Substitutions in a nanobody designed against ribosome-binding factor A

The target was ribosome-binding factor A from a Clostridia bacterium, a protein that helps the small ribosomal subunit mature. The site combined a helical stretch around a methionine, neighboring loops and strands, and a helix near the C-terminus, offering hydrophobic side chains, exposed backbone and several acidic groups.

Target sequence: MPNIDRVNSELQKHISEIIMHELRDPRLCGILTVIEVRTTNDLSYARVHVSYYGDEDKRKAVFDALKSSVNYIRRLLKTRVLLRNIPTLQIVEDTSAEYSVRISKIIDEATKNLKDDENI

Starting nanobody, 117 residues: DVQLVESGGGVVQPGGSLRLSCVASGYPINRLLVGWYRQAPGKEREKVAHILFASRIEYADSAKGRFTISRDESKNTVYLQMNSLRPEDTAAYYCRAINVFLGTSYWGQGTLVTVSS

Predicted structure:
């Protein structure tokens, strides 16, 4: 039996990289974060929890684009992870306020440390 | 790899206006935190404005009411409209893009703004 925690971690890493670097759909904007991946024990299905930080009027289009990309994401996963079966992906929107607070703090820190980022 | 090119600087009289442009290549600008910074001779580089998306815009106190940051996703470009310019706005203006997920930032080469009578 595969270690499902390792499977979830591997999928989270690679799905995050694919979303950031491989998806070209112009509807994608803002910051998309894969919060967690929950895979069934038989590796048939994986729920991919994604949070969006961006303009609220763009949210629907962003998730429509992401959902339309699941087959492409799955195809790329087949060449990037060593699993006996690559699960069918279901995108699940994470709407928790906790994530918005965390990303706001990361943004504040990134813009606060100008003097430390003096590699001019 | 993200590359940023600024333009639009020049010499202008006090009270005048300039529009700076920052063209990005290599990554969609609407997925980056983009801002303008400036550095006058002998001073530290300071933040002027940032945009992540239309409802997330921040300005430094020195810029509020006079400067407007905006973007055009179809041209992968961020603008800084500078109105009511003052001699103390004289500086090199730099575009900075931050990939918040990776924690990496990129700088343009800068464009010079001189405000003098």
């Amino acid at each position: 039996m595969p270690n499902i925690d390792r499977v979830n971690s591997e999928l989270q890493k690679h799905i995050s990289e694919i979303i950031m670097h491989e998806l070209r759909d112009p509807r994608l904007c803002g910051i998309l974060t894969v919060i967690e991946v929950r895979t069934t024990n038989d590796l048939s299905y994986a729920r991919v929890h994604v949070s969006y930080y961006g303009d609220e009027d763009k949210r629907k289009a962003v998730f429509d684009a992401l959902k339309s990309s699941v087959n492409y994401i799955r195809r790329l996963l087949k060449t990037r992870v060593l699993l006996r079966n690559i699960p069918t992906l279901q995108i699940v929107e994470d709407t928790s306020a906790e994530y918005s607070v965390r990303i706001s703090k990361i943004i504040d820190e990134a813009t606060k440390n100008l003097k430390d980022d003096e590699n001019i | 790899d993200v590359q940023l090119v600024e333009s639009g600087g020049g010499v202008v009289q006090p009270g005048g206006s300039l529009r700076l442009s920052c063209v990005a290549s290599g990554y969609p600008i609407n997925r980056l935190l983009v801002g303008w910074y400036r550095q006058a001779p002998g001073k530290e580089r300071e933040k002027v404005a940032h945009i992540l998306f239309a409802s997330r815009i921040e300005y430094a106190d020195s810029a509020k009411g006079r400067f407007t940051i905006s973007r055009d996703e179809s041209k992968n470009t961020v603008y800084l409209q500078m109105n009511s310019l003052r001699p103390e706005d004289t500086a090199a203006y730099y575009c900075r893009a931050i990939n918040v997920f990776l924690g990496t930032s990129y700088w343009g080469q800068g464009t010079l703004v001189t405000v003098s009578s």

All structures and binding effects here were computed, and none was tested by experiment. Residues are numbered sequentially along each chain, without an antibody numbering scheme. Every substitution was made in the binder and judged against the working design, meaning the best sequence up to that point.

Trial 1. The CDR3 substitution p.Asn99Glu probably made no difference to predicted binding. Asn99 had only grazed target Met20, and glutamate grazed Met20 and His21. Binder Phe101 also came to rest against target Thr33, without evident benefit. Position 99 seemed peripheral enough to accept a longer, charged side chain, and the working design was unchanged.

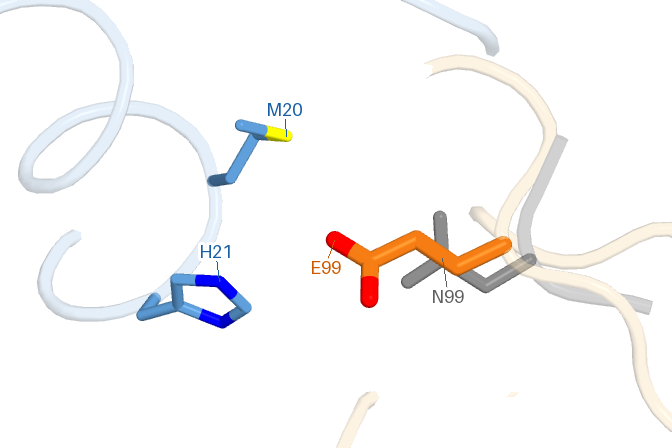
The p.Asn99Glu substitution near target Met20 and His21, with the old side chain gray, the new one orange and target residues blue. Here and below, any dashes link polar atoms that lie close in one sampled model; some don't hold up in repeat predictions, and the text doesn't count them.

Trial 2. Under p.Arg31Leu, in CDR1, predicted binding to the target was far worse. Arg31 had hydrogen-bonded to the backbone of target Leu23, whereas the leucine variant could not be placed reliably on the target. Leucine is shorter and has no side-chain donor, so the loss of that polar anchor was a plausible cause. Arginine stayed.

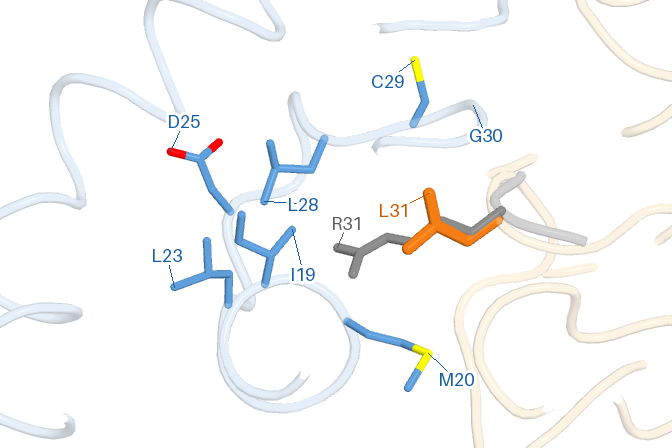
The p.Arg31Leu variant overlaid on the earlier pose, near target Ile19, Leu23, Leu28 and Cys29.

Trial 3. As a variant of the working design, p.Phe101Tyr was predicted to be a stronger binder. The CDR3 phenylalanine had lain against target Met20; tyrosine kept that contact and also reached Ser16. Its hydroxyl may have suited this partly polar surface, although framework Arg45 of the binder lost contact with target Ile120. The variant became the working design.

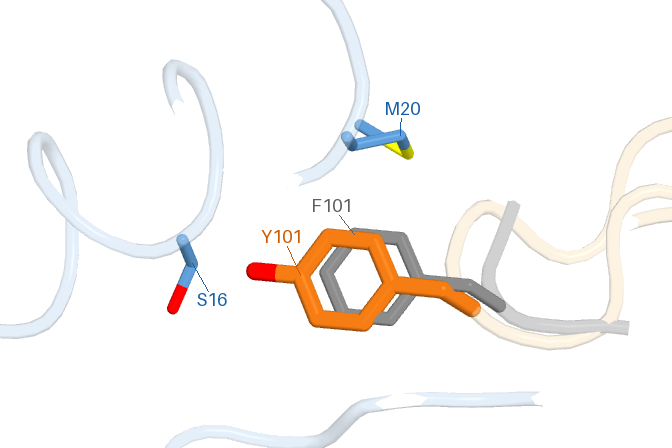
The p.Phe101Tyr substitution beside target Ser16 and Met20.

Trial 4. Together, p.Leu33Trp and p.Phe53Leu probably impaired binding severely, according to the model. In CDR1, Leu33 had sat against target Ile107 and Thr111, while Phe53 in CDR2 had covered target Tyr53, Gly54 and Asp55. The variant had no dependable binding geometry. Tryptophan may have been too bulky against the helix, but its effect could not be separated from that of Leu53. Neither was kept.

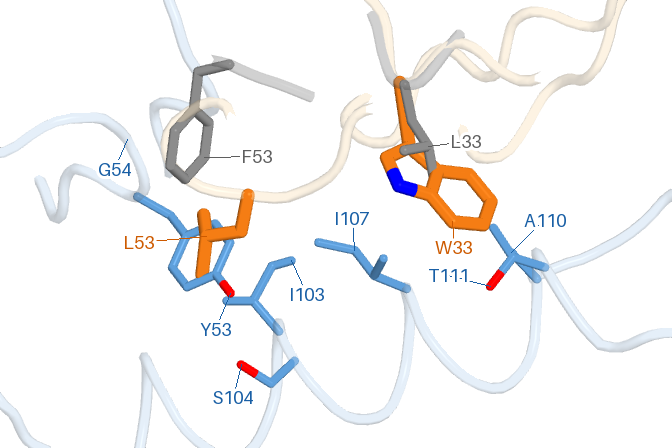
The p.Leu33Trp and p.Phe53Leu variant overlaid on the earlier pose, with target Tyr53, Gly54, Ile107 and Thr111.

Trial 5. Under p.Ser55Glu, in CDR2, modeled binding was essentially unaffected. Binder Ser55 had hydrogen-bonded to target Asp55 through both backbone and side chain, and glutamate made no lasting contact. An acid would be expected to avoid another acid, but the contacts did not explain why losing those bonds cost so little. Serine remained.

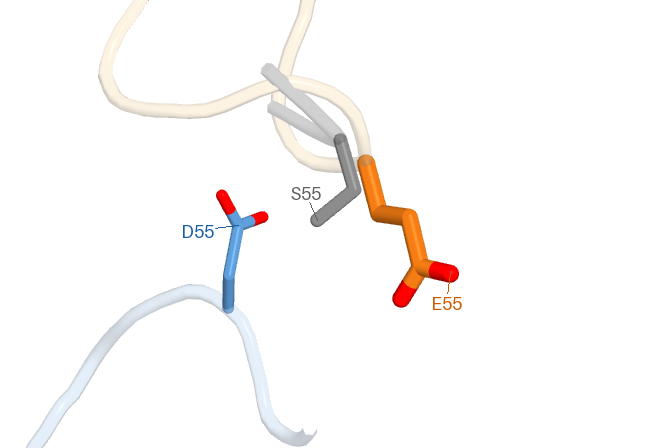
The p.Ser55Glu substitution near target Asp55.

Trial 6. The p.Tyr101Asn variant was a stronger predicted binder than the working design. Tyrosine had contacted target Ser16 and Met20; asparagine gave up Ser16, stayed against Met20 and hydrogen-bonded to Thr33 on a target strand. Binder Arg31 also gained a hydrogen bond to the backbone of target Ile19. A well-placed polar group thus appeared more useful at this CDR3 position than an aromatic ring. Asn101 was carried forward.

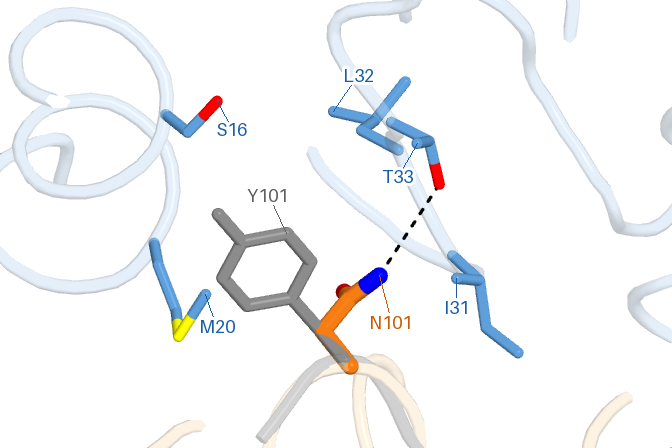
The p.Tyr101Asn substitution among target Ser16, Met20, Ile31, Leu32 and Thr33.

Trial 7. In the model, p.Arg31Ile probably weakened binding greatly. Arg31 had been bonding to the backbone of target Ile19 while lying along Leu28 and Cys29, and with isoleucine no credible complex emerged. A branched hydrophobic residue apparently could not replace a long chain that both packed and donated a hydrogen bond. The substitution was dropped.

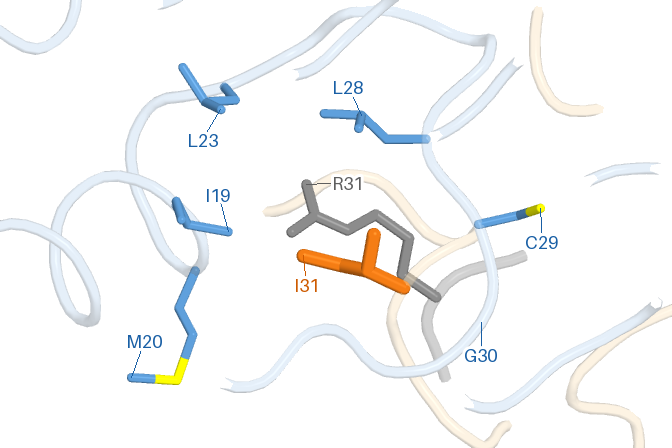
The p.Arg31Ile substitution near target Ile19, Leu28 and Cys29.

Trial 8. With p.Glu58Gln, in CDR2, computed binding was about the same. Glu58 had sat close to the like charge of target Asp108, whereas neutral glutamine merely brushed Thr111. Binder Arg31 meanwhile lost its bond to the target Ile19 backbone. Either the repulsion was mild or its relief was offset, and Glu58 was retained.

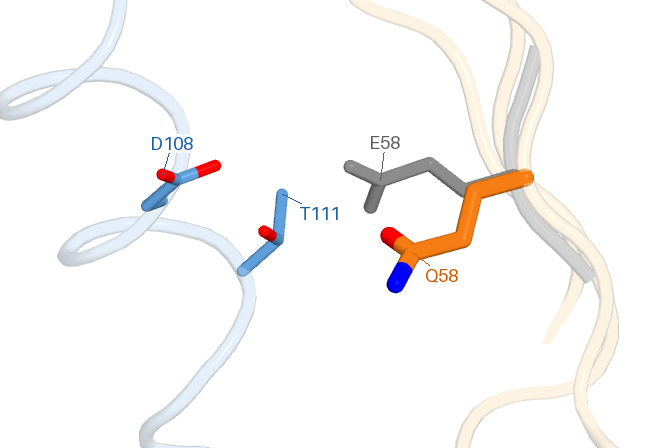
The p.Glu58Gln substitution near target Asp108 and Thr111.

Trial 9. As a variant of the working design, p.Gly103Ser was predicted to bind equally well. Neither residue at this CDR3 position made sustained contact with the target. The loop seemed to accommodate a small side chain without profiting from it, so glycine stayed.

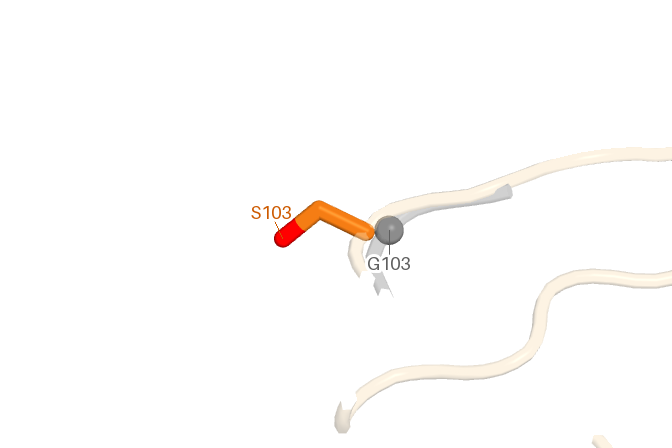
The p.Gly103Ser substitution, with no target residue near enough to be drawn.

Trial 10. The substitution p.Arg31Glu probably caused a large loss of binding, as computed. Arginine had held the target Ile19 backbone and rested on Leu28 and Cys29; the glutamate variant found no trustworthy pose and was discarded. A carboxylate cannot donate a hydrogen bond to a backbone carbonyl. Leucine and isoleucine cannot either, which suggested that the donor and its reach mattered in all three cases.

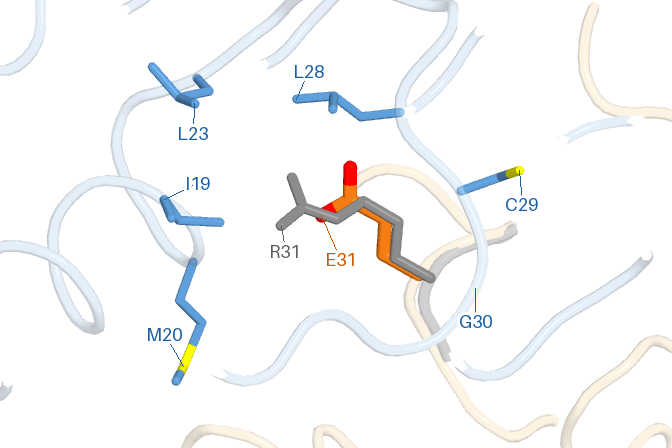
The p.Arg31Glu variant overlaid on the earlier pose, near target Ile19, Leu28 and Cys29.

Trial 11. Under p.Glu58Ser and p.Asn99Asp, predicted binding was much worse. Ser58 left the vicinity of target Asp108 and touched Leu114, while Asp99, like asparagine, only skimmed Met20. The whole binder shifted: its Tyr27 met target His21, and its Lys47 bonded to the backbone of target Glu109 and Ala110. Binder Arg31, Tyr37 and Ala54 lost contacts with target Cys29, Leu114 and Asp55, respectively. The new arrangement seemed a poor exchange, though neither substitution could be singled out, and both were dropped.

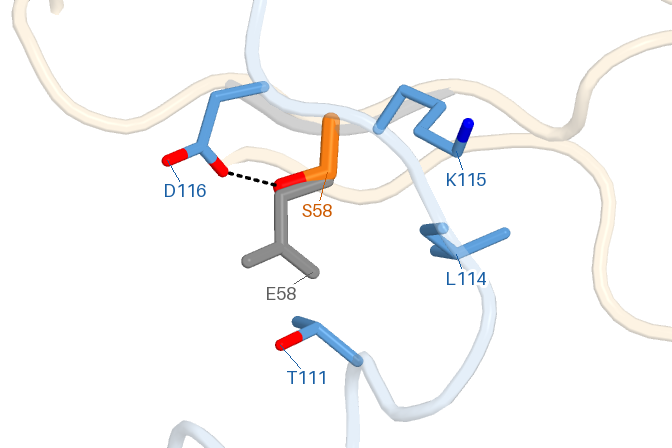
Position 58 in p.Glu58Ser, with the old binder overlaid on the new pose, near target Thr111, Leu114, Lys115 and Asp116.

Trial 12. The p.Asn99Ile variant was expected to bind as well as the working design. Isoleucine, like asparagine, made only glancing contact with target Met20, so its hydrophobicity apparently had little to engage. Binder Asn101 gained a bond to the target Leu32 backbone, and binder Arg31 lost its bond to Ile19. Asn99 stayed.

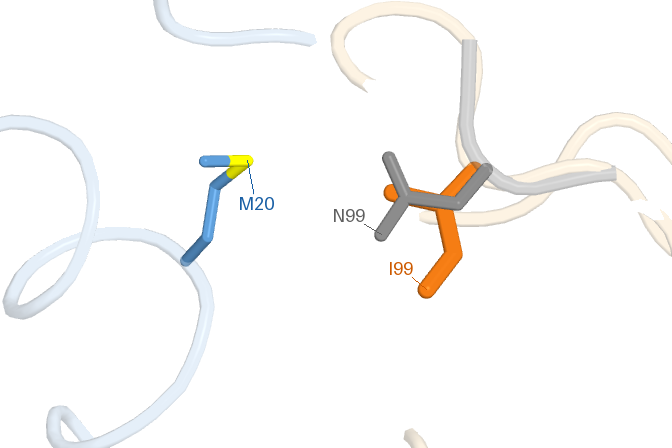
The p.Asn99Ile substitution near target Met20.

Trial 13. Combining p.Asn30Leu with p.Asn99Asp probably impaired binding heavily, on the computed evidence. Leu30 preserved the CDR1 asparagine's packing on target Cys29 and its backbone-to-backbone bond with Gly30. Asp99 still skimmed target Met20, and binder Asn101 gained a bond to the target Leu32 backbone. These contacts did not account for the loss. Asp99 was shared with trial 11 and therefore suspect, but it was not tested alone, and glutamate had been tolerated there. The pair was not kept.

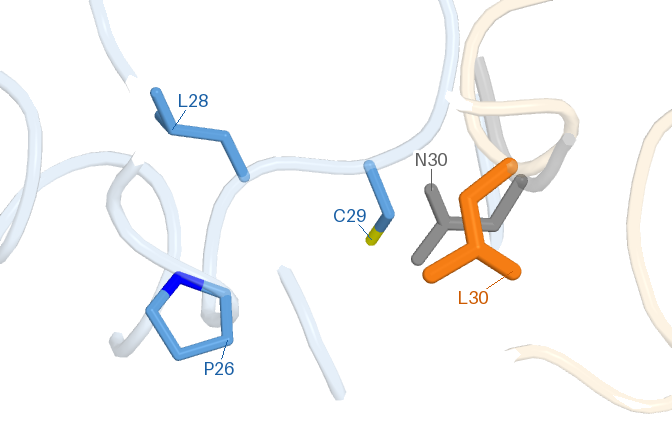
The p.Asn30Leu substitution near target Pro26, Leu28 and Cys29.

Trial 14. Under the CDR3 pair p.Leu102Ile and p.Gly103Asp, modeled binding hardly changed. Isoleucine rested on target Met20 as leucine had, and Asp103, like glycine, stayed clear of the target. Binder Asn101 again picked up the target Leu32 backbone. Either aliphatic isomer seemed adequate against the methionine, and the working design stood.

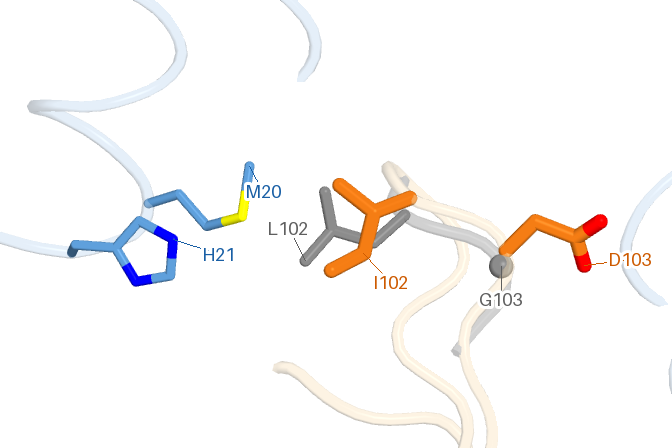
The p.Leu102Ile and p.Gly103Asp substitutions near target Met20 and His21.

Trial 15. As a variant of the working design, p.Arg96Pro was a weaker predicted binder. Arg96, at the base of CDR3, had lightly touched target Ala110 and Leu114; proline only grazed Leu114, and framework Tyr37 of the binder gained a bond to the target Thr111 backbone. So little contact was lost that backbone strain from proline, or removal of a positive charge near the target's acidic end, may have mattered more. Arginine was retained.

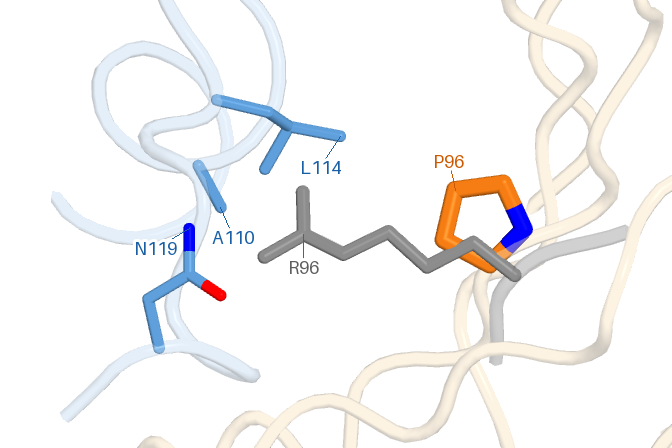
The p.Arg96Pro substitution near target Ala110, Leu114 and Asn119.

Trial 16. The pair p.Tyr27Leu and p.Arg96Val probably reduced binding sharply in the prediction. Tyr27 in CDR1 had packed on target Met20 and hydrogen-bonded to its backbone; leucine packed on Met20 and His21 without that bond. Val96 brushed target Leu114 but no longer Ala110. Binder Val100 gained target Ile106, while binder Ala54 and Ser55 lost their backbone bonds to target Asp55. Added packing apparently did not repay the lost polar contacts, although the share of each substitution was unknown. Neither was adopted.

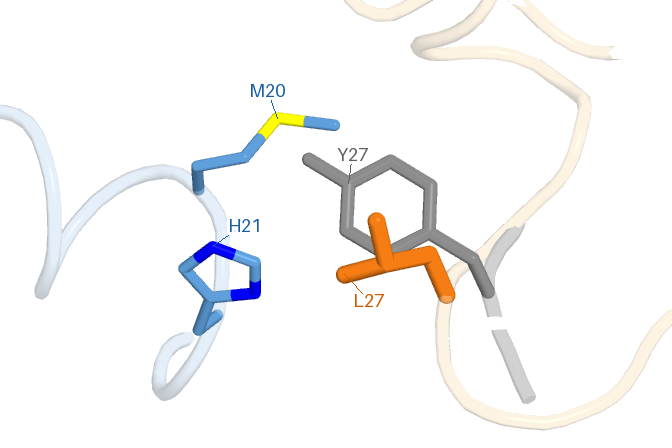
The p.Tyr27Leu substitution beside target Met20 and His21.

Trial 17. With p.Asn30Leu and p.Phe53Ile, computed binding was worse. Leu30 again kept the contacts with target Cys29 and Gly30. Binder Ile53 lay against target Gly30, Ile31 and Tyr53, leaving Gly54 and Asp55, which phenylalanine had covered. Binder Leu52 lost target Ile31 and Tyr53, and binder Val100 lost target Ile107. Isoleucine may have displaced its neighbor, but Leu30 had also appeared in trial 13 and could have contributed. Both were set aside.

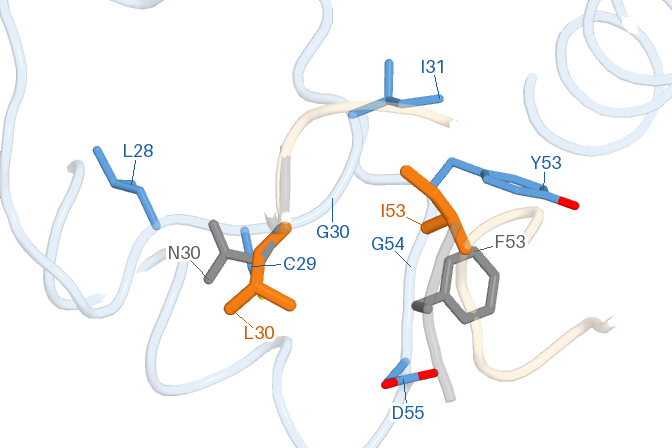
The p.Asn30Leu and p.Phe53Ile substitutions with target Cys29, Gly30, Ile31, Tyr53, Gly54 and Asp55.

Trial 18. The variant carrying p.Phe53Ser and p.Arg56His, both in CDR2, was predicted to bind more strongly. Ser53 replaced the phenylalanine's packing with a hydrogen bond to target Asp55. Arg56 had hydrogen-bonded to target Tyr53 and formed a salt bridge with Asp108; histidine instead packed on Tyr53 and Gly54. Binder Val100 lost target Ile107. The two residues seemed to trade roles, with a hydroxyl serving the aspartate and a ring covering the surface that phenylalanine had left. Neither could be credited alone, and both were kept.

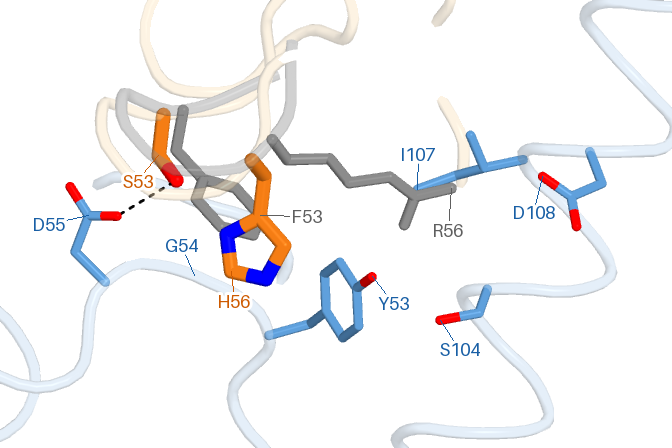
The p.Phe53Ser and p.Arg56His substitutions with target Tyr53, Gly54, Asp55 and Asp108.

The best design overall came from trial 18 and differed from the start by p.Phe53Ser, p.Arg56His and p.Phe101Asn. Its predicted binding was far better than the starting nanobody's, and its interface was modeled with confidence.

Final sequence: DVQLVESGGGVVQPGGSLRLSCVASGYPINRLLVGWYRQAPGKEREKVAHILSASHIEYADSAKGRFTISRDESKNTVYLQMNSLRPEDTAAYYCRAINVNLGTSYWGQGTLVTVSS

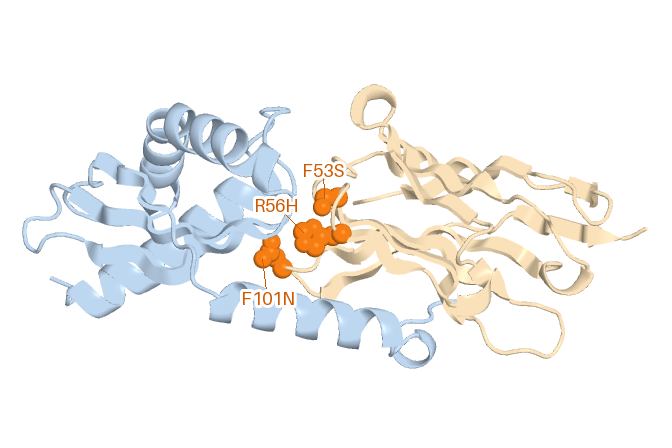
The final complex, with the target pale blue, the binder pale orange and side chains that differ from the start shown as orange spheres.

The predictions favored a binder that combined well-placed hydrogen bonds with moderate hydrophobic packing. The clearest requirement was binder Arg31, a long donor that reached the target backbone at Ile19 and lay along Leu28 and Cys29. They also favored Asn101 facing target Thr33, and Ser53 paired with His56 against target Tyr53 to Asp55. Binder Tyr27 and an aliphatic residue at 102 covered target Met20, while binder Leu52 and Val100 met target Ile31. Along the target's C-terminal helix, binder Leu33 met Ile107, Tyr37 and Trp107 met Leu114, and Arg96 formed a salt bridge with Asp117, though several of these positions were never varied.

The predictions argued against leucine, isoleucine or glutamate at binder position 31 and proline at 96. Trp33, Leu27, Leu30, Leu53, Ile53, Ser58, Val96 and Asp99 appeared only in unfavorable pairs, so each warranted caution without being individually implicated. Single substitutions at binder positions 55, 58, 99 and 103 were tolerated but brought no predicted gain.